Side-chain swaps in a nanobody designed against ribosomal RNA small subunit methyltransferase A

The target is ribosomal RNA small subunit methyltransferase A, an enzyme that methylates adenosines in ribosomal RNA. The site is a mostly helical surface where charged side chains border a small hydrophobic patch. All structures and outcomes described here are computed predictions, not experimental measurements.

Target sequence: MAKIRRSQVFLKDKNILRKIVDFAEVKEDDWILEIGAGKGYLTEYLMKSGAKVIAIEVDDQLVEYLKKEYALLLNHRLFLYKDDFLKIDLKNILDNHELKKIKVVSNIPYHITSPIIKKLIRNKGLFPEIYLTIQKEVAERITAGPGNKKYGALTLFVNLHYDPEILFIIKKGSFSPVPEVDSAFIKLVRKKQVILEKPERFERFVKKLFSRRRKKLKTILKEMVNDRTILEKIPEEDLSKRPEDFTLEELIKIYRVIKE

Starting nanobody (VHH) sequence: EVQLVESGGGVVQPGRSLRLSCAASGFTDDFFYMSWVRQAPGKGLEWIGDIFSDGIKNYNPSLKSLVTISRDDSTNTLYLQMNSLRAEDTAIYYCAKRVRIGGQSQILWGKGTLVTVSS

Co-folded model of the target and the binder:
């Protein structure tokens, strides 16, 4: 038996569940990927909207509960996978259903939010649209702009690949048991083009910059480059700014100057 | 005692229509979803479609043009309308419902009603 009870917080509010399905624009016969189906509260509303749901759940007890609850819908409406989302081969799952892409709609566990988002992004070819319920603070970090104290590496990592938008806030009182913080329902729309061939190298560059986010760019870059004459190609006004002052596109330009 | 009783089966000529009924008795739980399933001679179970309490219906794509599911909430009766019947539609037709007994979910099946499509 798995021991995951400490992180099991359920959104049971019918009005919020209907709002999620409406804002995710779930239509009849859509295929939906649901990460962590839990007791099926969101799953039910996805299926009632006419969707076919691929649900991934790691907990044995929840999987057995879902099998009994939705027995007549298994393999017609609900396609249940007992597995760890972080380890599963997502392309194989989609191939089993003859799908090349799928919309994601999920209330995900807060303690593994970053790993889930990273896995979704690593597989972005499968996921044109992603809708998630996450902690409000995390959603604000993802959507933050330059100069905001929440603007950081997560902001840039997500925004490199997706256009994020907070759709609405969910007050903590809508969950059972009541969690310590409010949540947000966010939308991530995949960008048509990412102009970096090796975005993981850019991500490491960004991580290093934001580990020292209050230092001037010049100071940080001096530690990154072997040949300091490269810094002469960067305007002095930019070298005197901090990492948090730059847009994503400005940081890409700086990265391109120094990557060699 | 909660029971599902199908009716309306029988022998029918090809090309004709038939409406099956599924009467539910002994219910104390609210309706959530119900399904129609059939089993042709020598074959496995084939899902026909389902209906949720909000009226949303989903059908097996191969049968979608031939069948319609409906429900009368006032009589707790589920219906399956079948049109343009063919010999391959010969089967035992079952209705089924998820029920909760002692907080546990299980599937209640009817005994089925036989439909024979023959000249």
């Amino acid at each position: 038996m798995a021991k995951i009870r400490r992180s099991q917080v359920f959104l049971k509010d019918k009005n919020i569940l209907r709002k999620i399905v409406d804002f995710a624009e779930v239509k009849e016969d859509d295929w939906i990927l649901e990460i962590g189906a839990g007791k099926g509260y969101l799953t039910e509303y996805l299926m009632k909207s006419g969707a076919k749901v691929i649900a991934i759940e790691v907990d044995d007890q929840l999987v057995e509960y879902l099998k009994k609850e939705y027995a007549l819908l298994l393999n017609h409406r609900l396609f249940l996978y007992k597995d760890d989302f972080l380890k599963i081969d997502l392309k194989n799952i989609l191939d089993n259903h003859e799908l090349k892409k799928i919309k994601v709609v999920s209330n995900i566990p807060y303690h593994i939010t970053s790993p889930i988002i990273k896995k979704l992004i690593r597989n972005k070819g499968l996921f044109p649209e992603i809708y998630l319920t996450i902690q409000k603070e995390v959603a604000e970090r993802i959507t933050a702009g330059p100069g905001n104290k929440k603007y950081g590496a997560l902001t840039l990592f997500v925004n490199l690949h997706y256009d994020p938008e907070i759709l609405f806030i969910i007050k903590k009182g809508s969950f059972s048991p009541v969690p310590e913080v409010d949540s947000a329902f966010i939308k991530l729309v995949r960008k048509k083009q990412v102009i970096l061939e090796k975005p993981e190298r850019f991500e490491r560059f960004v991580k290093k910059l934001f580990s020292r986010r209050r230092k001037k760019l010049k100071t940080i870059l001096k530690e990154m480059v072997n040949d300091r004459t490269i810094l002469e190609k960067i305007p002095e006004e930019d070298l005197s700014k901090r990492p948090e002052d730059f847009t994503l596109e400005e940081l890409i330009k700086i990265y391109r100057v120094i990557k060699e | 005692e909660v029971q599902l009783v199908e009716s309306g089966g029988g022998v029918v000529q090809p090309g004709r229509s038939l409406r099956l009924s599924c009467a539910a008795s002994g219910f104390t739980d609210d309706f959530f979803y119900m399904s129609w399933v059939r089993q042709a001679p020598g074959k496995g179970l084939e899902w026909i479609g389902d209906i949720f309490s909000d009226g949303i219906k989903n059908y097996n794509p191969s049968l979608k043009s031939l069948v319609t599911i409906s429900r009368d909430d006032s009589t707790n009766t589920l219906y399956l309308q079948m049109n343009s019947l063919r010999a391959e539609d010969t089967a035992i037709y079952y209705c089924a419902k998820r029920v909760r007994i002692g907080g546990q979910s299980q599937i209640l099946w009817g005994k089925g009603t036989l439909v024979t499509v023959s000249s």

Numbering is sequential along each chain and follows no antibody scheme. At the start, binder Tyr33, Ser35, Ala96, Ile107 and Trp109 surround target Leu72, while binder Phe52 lies against target Met47, Lys48 and Leu73. Arg98 and Arg100, in the binder's third complementarity-determining region (CDR3), form salt bridges with target Glu69. Each round applies swaps to the best binder so far, called the baseline, and is judged against it.

(1) Tyr33→Thr/Ile56→Val/Arg98→Tyr/Arg100→Gln is predicted to be strongly affinity-reducing. In the baseline, binder Tyr33 hydrogen-bonds to the backbone of target Glu69 and touches Tyr70, Leu72 and Leu73, while binder Ile56 meets target Lys48. The variant cannot be placed reliably on the target. Losing the Tyr33 ring and both arginine salt bridges is a plausible cause, but no swap is isolated. The starting design remains the baseline.

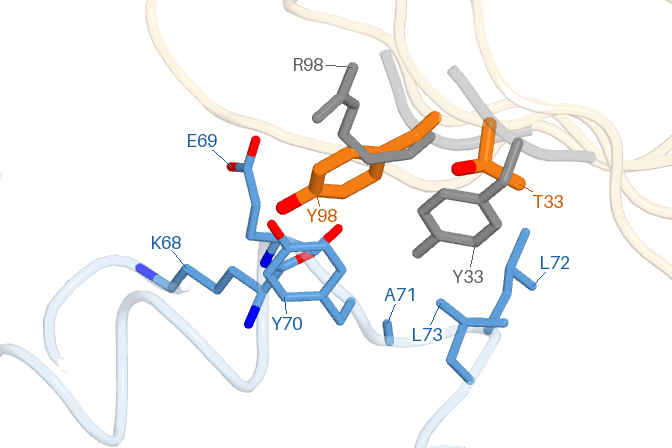
Arg98→Tyr and Tyr33→Thr near target Glu69, Tyr70, Leu72 and Leu73, with old side chains in gray, new ones in orange and target residues in blue. These views use one predicted model apiece and draw its polar contacts as dashes; only those that persist from model to model count as bonds in the text.

(2) For Asp54→Asn, the computed effect on binding is favorable. This CDR2 aspartate only rests against target Lys48, whereas asparagine hydrogen-bonds to its backbone, probably because an amide can donate a hydrogen bond and a carboxylate cannot. Binder Lys57 and Asn58 gain hydrogen bonds to target Arg77 and His76, respectively, and target Lys48 exchanges contact with binder Ile56 for contact with Phe32. The swap is carried forward.

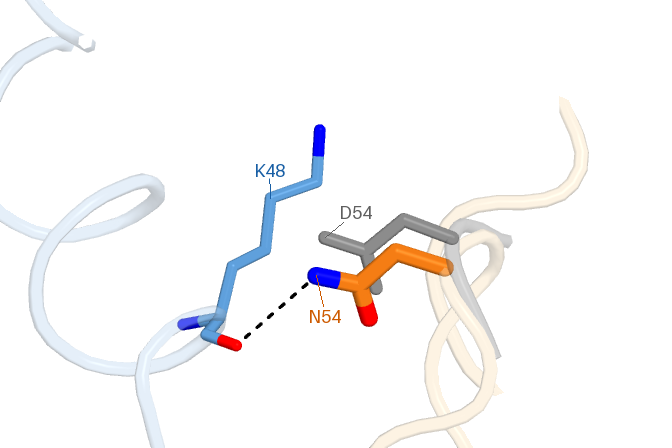
Asp54→Asn beside target Lys48.

(3) Carrying Phe32→Asn/Phe52→Trp/Asn58→Phe/Ile107→Val, the nanobody is expected to bind much like the baseline. Binder Asn32 replaces aromatic packing with a hydrogen bond to target Glu44, which Trp52 also reaches. Binder Phe58 gives up the bond to the target His76 backbone but adds contact with Glu28 and Gly50, and the shorter Val107 loses target Ala71. Gains and losses may cancel, and the set is not kept.

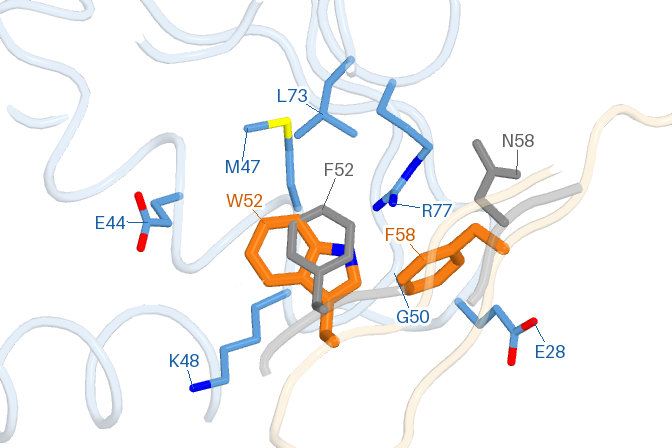
Phe52→Trp and Asn58→Phe among target Glu28, Glu44, Met47, Lys48, Gly50, Leu73 and Arg77.

(4) Under Arg98→Asn, predicted binding is preserved. The CDR3 salt bridge to target Glu69 gives way to a hydrogen bond with that residue's backbone, and binder Ser105 stops packing against it. The new bond may compensate, or binder Arg100 may suffice as a counter-charge. The baseline keeps Arg98.

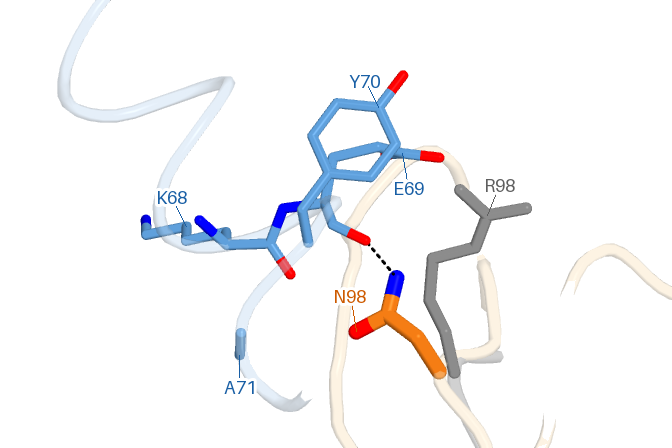
Arg98→Asn alongside target Lys68, Glu69, Tyr70 and Ala71.

(5) With Tyr33→Arg/Asn58→Pro/Arg98→Tyr/Arg100→Gly, modelled affinity is sharply down. No dependable complex emerges, so any explanation rests on the old contacts. A charge replaces the ring beside target Leu72 and Leu73, proline cannot reproduce the hydrogen bond to target His76, and both arginines paired with target Glu69 are gone. Any of these could contribute, and the set is discarded.

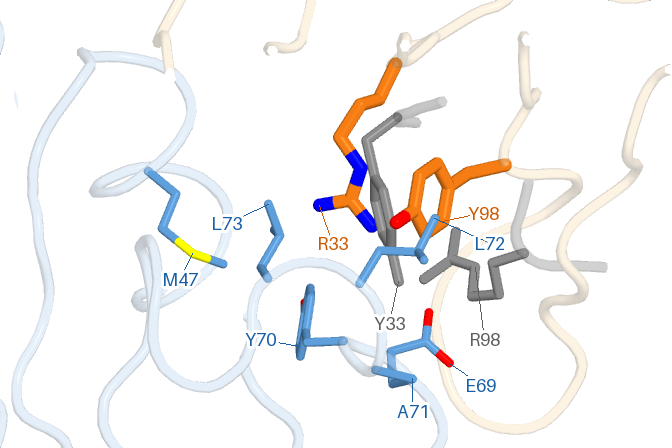
Tyr33→Arg and Arg98→Tyr with target Met47 and Glu69 through Leu73.

(6) Ser53→Asp is classified as neutral for predicted affinity. The CDR2 serine only grazes target Lys48, and aspartate forms a salt bridge with it. The attraction may do little more than repay the cost of drawing two charges partly out of water. The baseline is unchanged.

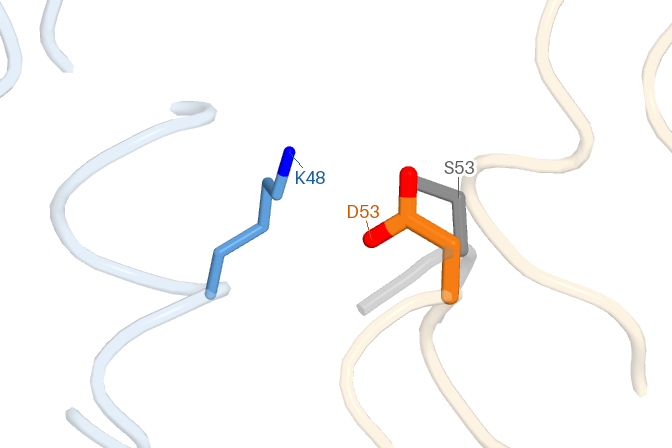
Ser53→Asp next to target Lys48.

(7) For Ile56→Thr, the computed call on binding is neutral. Isoleucine lies at the fringe of target Lys48, Gly50 and Arg77, whereas threonine settles against Lys48 and hydrogen-bonds to its backbone. Binder Asn54 already bonds to that backbone, so another partner may add little. The swap is not adopted.

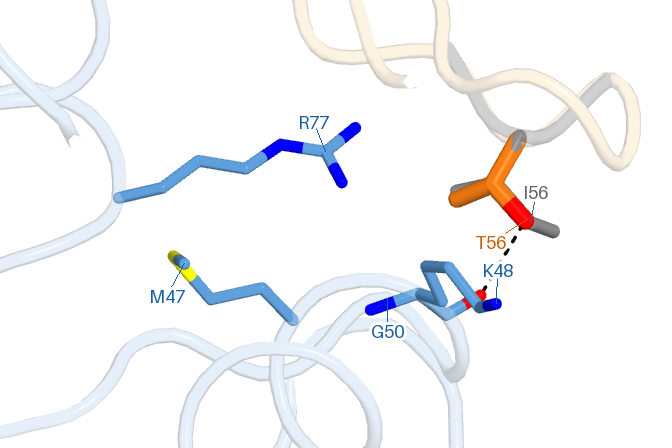
Ile56→Thr near target Met47, Lys48, Gly50 and Arg77.

(8) Carrying Asn54→Phe, the nanobody is predicted to bind far more weakly than the baseline. The hydrogen bond to the target Lys48 backbone disappears, and the phenyl ring finds no lasting contact in its place. This suggests that the position suits a compact polar donor, and Asn54 stays.

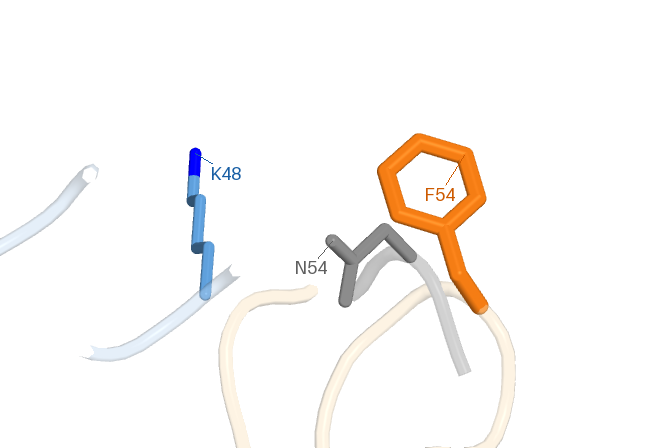
Asn54→Phe shown with target Lys48.

(9) Under Phe52→Trp, predicted binding is improved. The CDR2 ring keeps target Met47, Lys48 and Leu73 but leaves Arg77. Binder Phe32 and Tyr33 lose contact with target Tyr70, and Tyr33 also loses its hydrogen bond to target Glu69. The larger indole may cover the nonpolar surface more fully, although the contacts alone do not explain the gain. Trp52, previously part of the neutral set in round 3, joins Asn54 in the baseline.

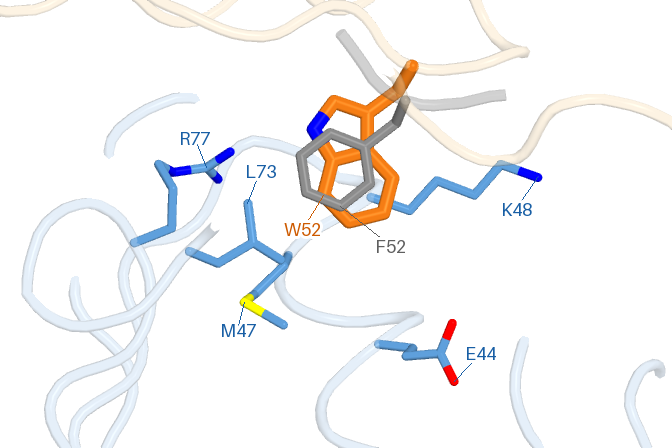
Phe52→Trp amid target Glu44, Met47, Lys48, Leu73 and Arg77.

(10) With Asp29→Phe/Phe32→Asn/Ser53→Asp/Arg98→Val, modelled affinity is flat. Binder position 29 has no persistent contact in either form, and Asn32 retains target Glu44 but not Lys48, which pairs with binder Asp53. Binder Val98 forfeits salt bridges to target Glu44 and Glu69 while lying against Glu69 and Leu72. Binder Tyr33 recovers its contacts with target Glu69 and Tyr70. These changes appear to balance, and none is carried forward.

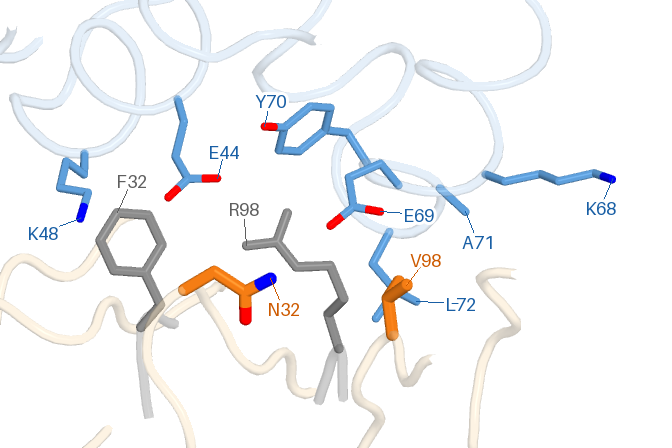
Arg98→Val and Phe32→Asn with target Glu44, Lys48 and Lys68 through Leu72.

(11) Asn54→Trp is computed to be strongly affinity-reducing. Tryptophan still touches target Lys48 but makes no hydrogen bond to its backbone. Elsewhere, binder Asp50 loses a salt bridge with target Arg77, although binder Tyr33 and Trp52 gain contacts. Together with round 8, this suggests that aromatic bulk cannot stand in for a well-placed amide. The baseline keeps Asn54.

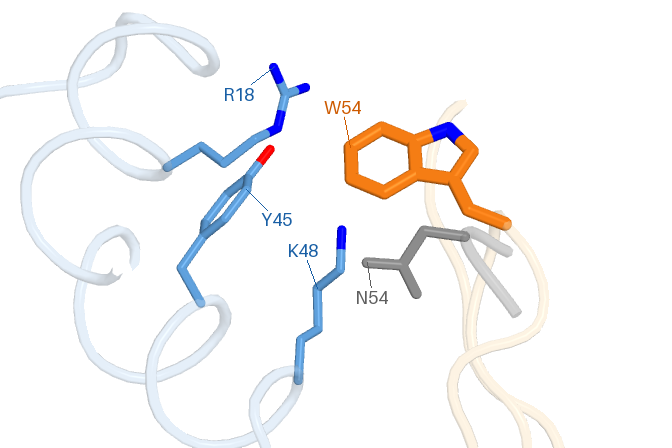
Asn54→Trp with target Arg18, Tyr45 and Lys48, the old binder superimposed on the new pose.

(12) For Phe32→Tyr, the predicted effect on binding is neutral. The CDR1 phenylalanine rests on target Glu44 and Lys48, whereas tyrosine holds no consistent contact. That packing therefore seems to contribute little in this baseline, which retains Phe32.

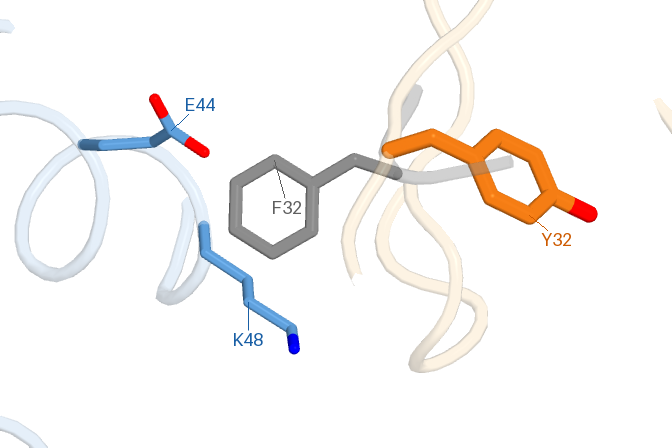
Phe32→Tyr shown with target Glu44 and Lys48.

(13) Carrying Tyr33→Asn/Ala96→Leu/Arg98→Lys/Arg100→Tyr, the nanobody is expected to be a much weaker binder. Its position on the target is too uncertain to assign contacts. Binder Asn33 lacks the ring that covers target Leu72 and Leu73, and binder Leu96 may crowd Leu72. Both arginines that bridge to target Glu44 and Glu69 are replaced, though lysine keeps a positive charge. These possible causes cannot be separated, and the set is dropped.

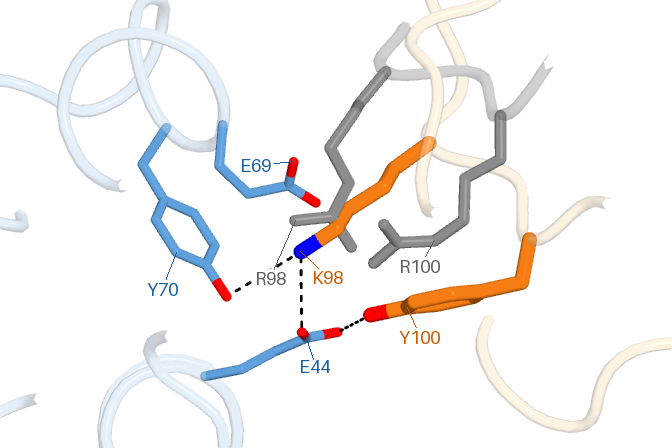
Arg98→Lys and Arg100→Tyr near target Glu44, Glu69 and Tyr70.

(14) Under Ser53→Asp/Ile56→Gln/Gln104→Asp/Ser105→Pro, modelled binding is improved. In CDR2, Asp53 turns a hydrogen bond with target Lys48 into a salt bridge, despite lying near the like charge of target Glu44. Binder position 56 shifts from target Glu28 to Lys48, Ser49 and Gly50. In CDR3, the previously unengaged position 104 forms a salt bridge with target Lys68, and Pro105 trades a hydrogen bond to target Glu69 for packing against Tyr65, Lys68 and Glu69.

Nearby, binder Tyr33 regains its bond to the target Glu69 backbone, and binder Arg98 loses its bridge to target Glu44. Fuller engagement of both target lysines may underlie the gain, but no single swap can be credited, and Asp53 alone is neutral on the earlier baseline of round 6. All four swaps are carried forward.

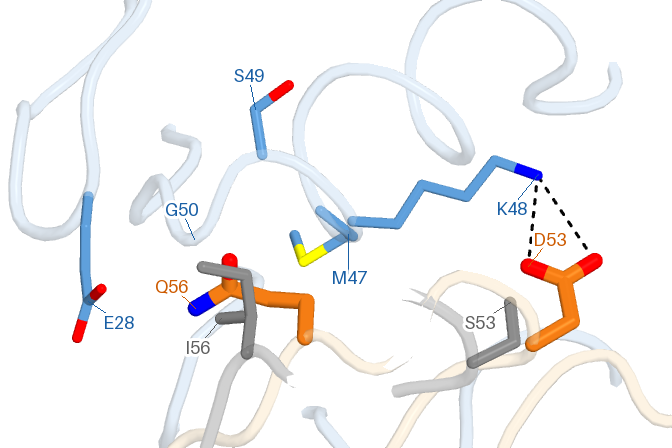
Ile56→Gln and Ser53→Asp with target Glu28 and Met47 through Gly50.

(15) With Arg100→Met, predicted affinity is level. Arginine hydrogen-bonds to target Tyr65 and forms a salt bridge with Glu69, while methionine only brushes them. As in round 4, one arginine appears dispensable while the other remains available to target Glu69. The baseline keeps Arg100.

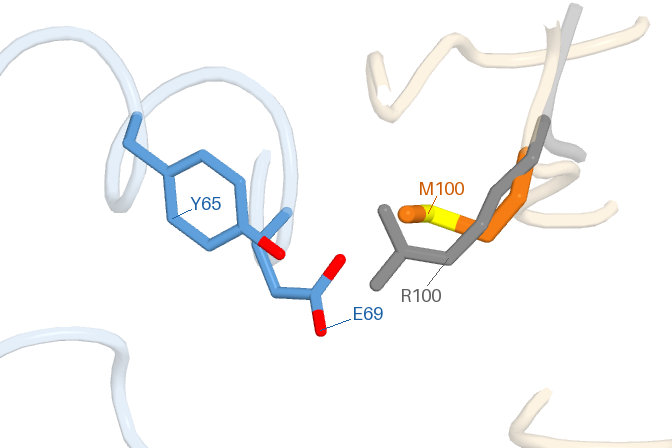
Arg100→Met beside target Tyr65 and Glu69.

(16) Ser35→Phe is predicted to reduce affinity greatly. The CDR1 serine touches target Leu72, and phenylalanine extends to Leu73 as well. However, binder Tyr33 loses target Leu72, and binder Phe32 loses target Glu69 and Tyr70. The ring probably crowds a snug space and displaces its neighbors, at a cost that a new hydrogen bond from binder Asn58 to target Arg77 does not offset. Ser35 stays.

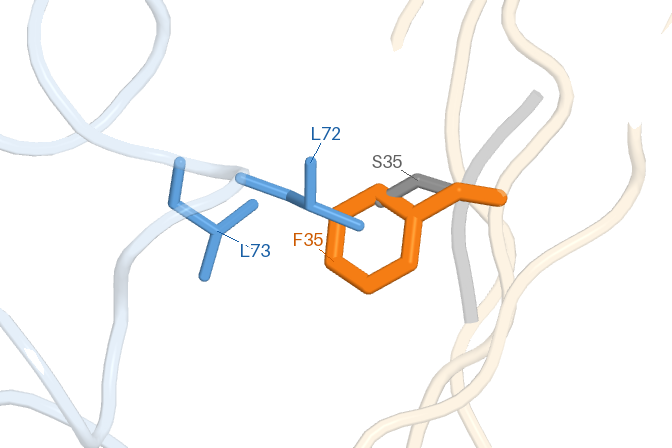
Ser35→Phe against target Leu72 and Leu73.

The best design overall is that of round 14, which carries Phe52→Trp/Ser53→Asp/Asp54→Asn/Ile56→Gln/Gln104→Asp/Ser105→Pro. It is predicted to bind far better than the starting nanobody, and its interface is modelled with confidence.

Final sequence: EVQLVESGGGVVQPGRSLRLSCAASGFTDDFFYMSWVRQAPGKGLEWIGDIWDNGQKNYNPSLKSLVTISRDDSTNTLYLQMNSLRAEDTAIYYCAKRVRIGGDPQILWGKGTLVTVSS

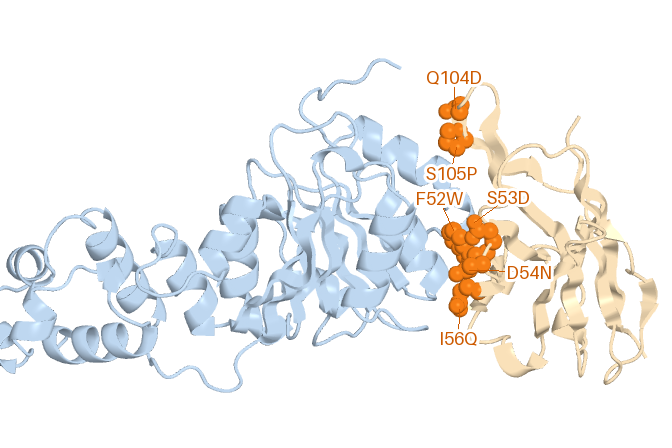
The whole final complex, with the target in pale blue, the binder in pale orange and the side chains that differ from the start as orange spheres.

The predictions favor a binder that fits closely around target Leu72 and Leu73. Binder Tyr33 supplies an aromatic face, Ile107 and Trp109 add nonpolar packing, and Ser35 and Ala96 remain small. Around target Met47 and Lys48, single swaps support a large aromatic side chain at binder position 52 and a compact hydrogen-bond donor at 54, namely tryptophan and asparagine.

At the charged border, the favored design offers Asp53 and Asp104 to target Lys48 and Lys68, with binder Gln56 and Pro105 packed alongside, although these four are supported only as a group. Target Glu69 pairs with binder Arg98 and Arg100, either of which can be exchanged at little predicted cost while the other remains. Binder position 32 also appears tolerant.

The predictions disfavor aromatic bulk at binder positions 35 and 54. They also disfavor replacing Tyr33 together with both CDR3 arginines, since every set that does so loses a reliable binding mode, though the contribution of Tyr33 is never isolated. An added salt bridge or hydrogen bond does not by itself ensure better predicted binding, so each new contact is best weighed against those it displaces.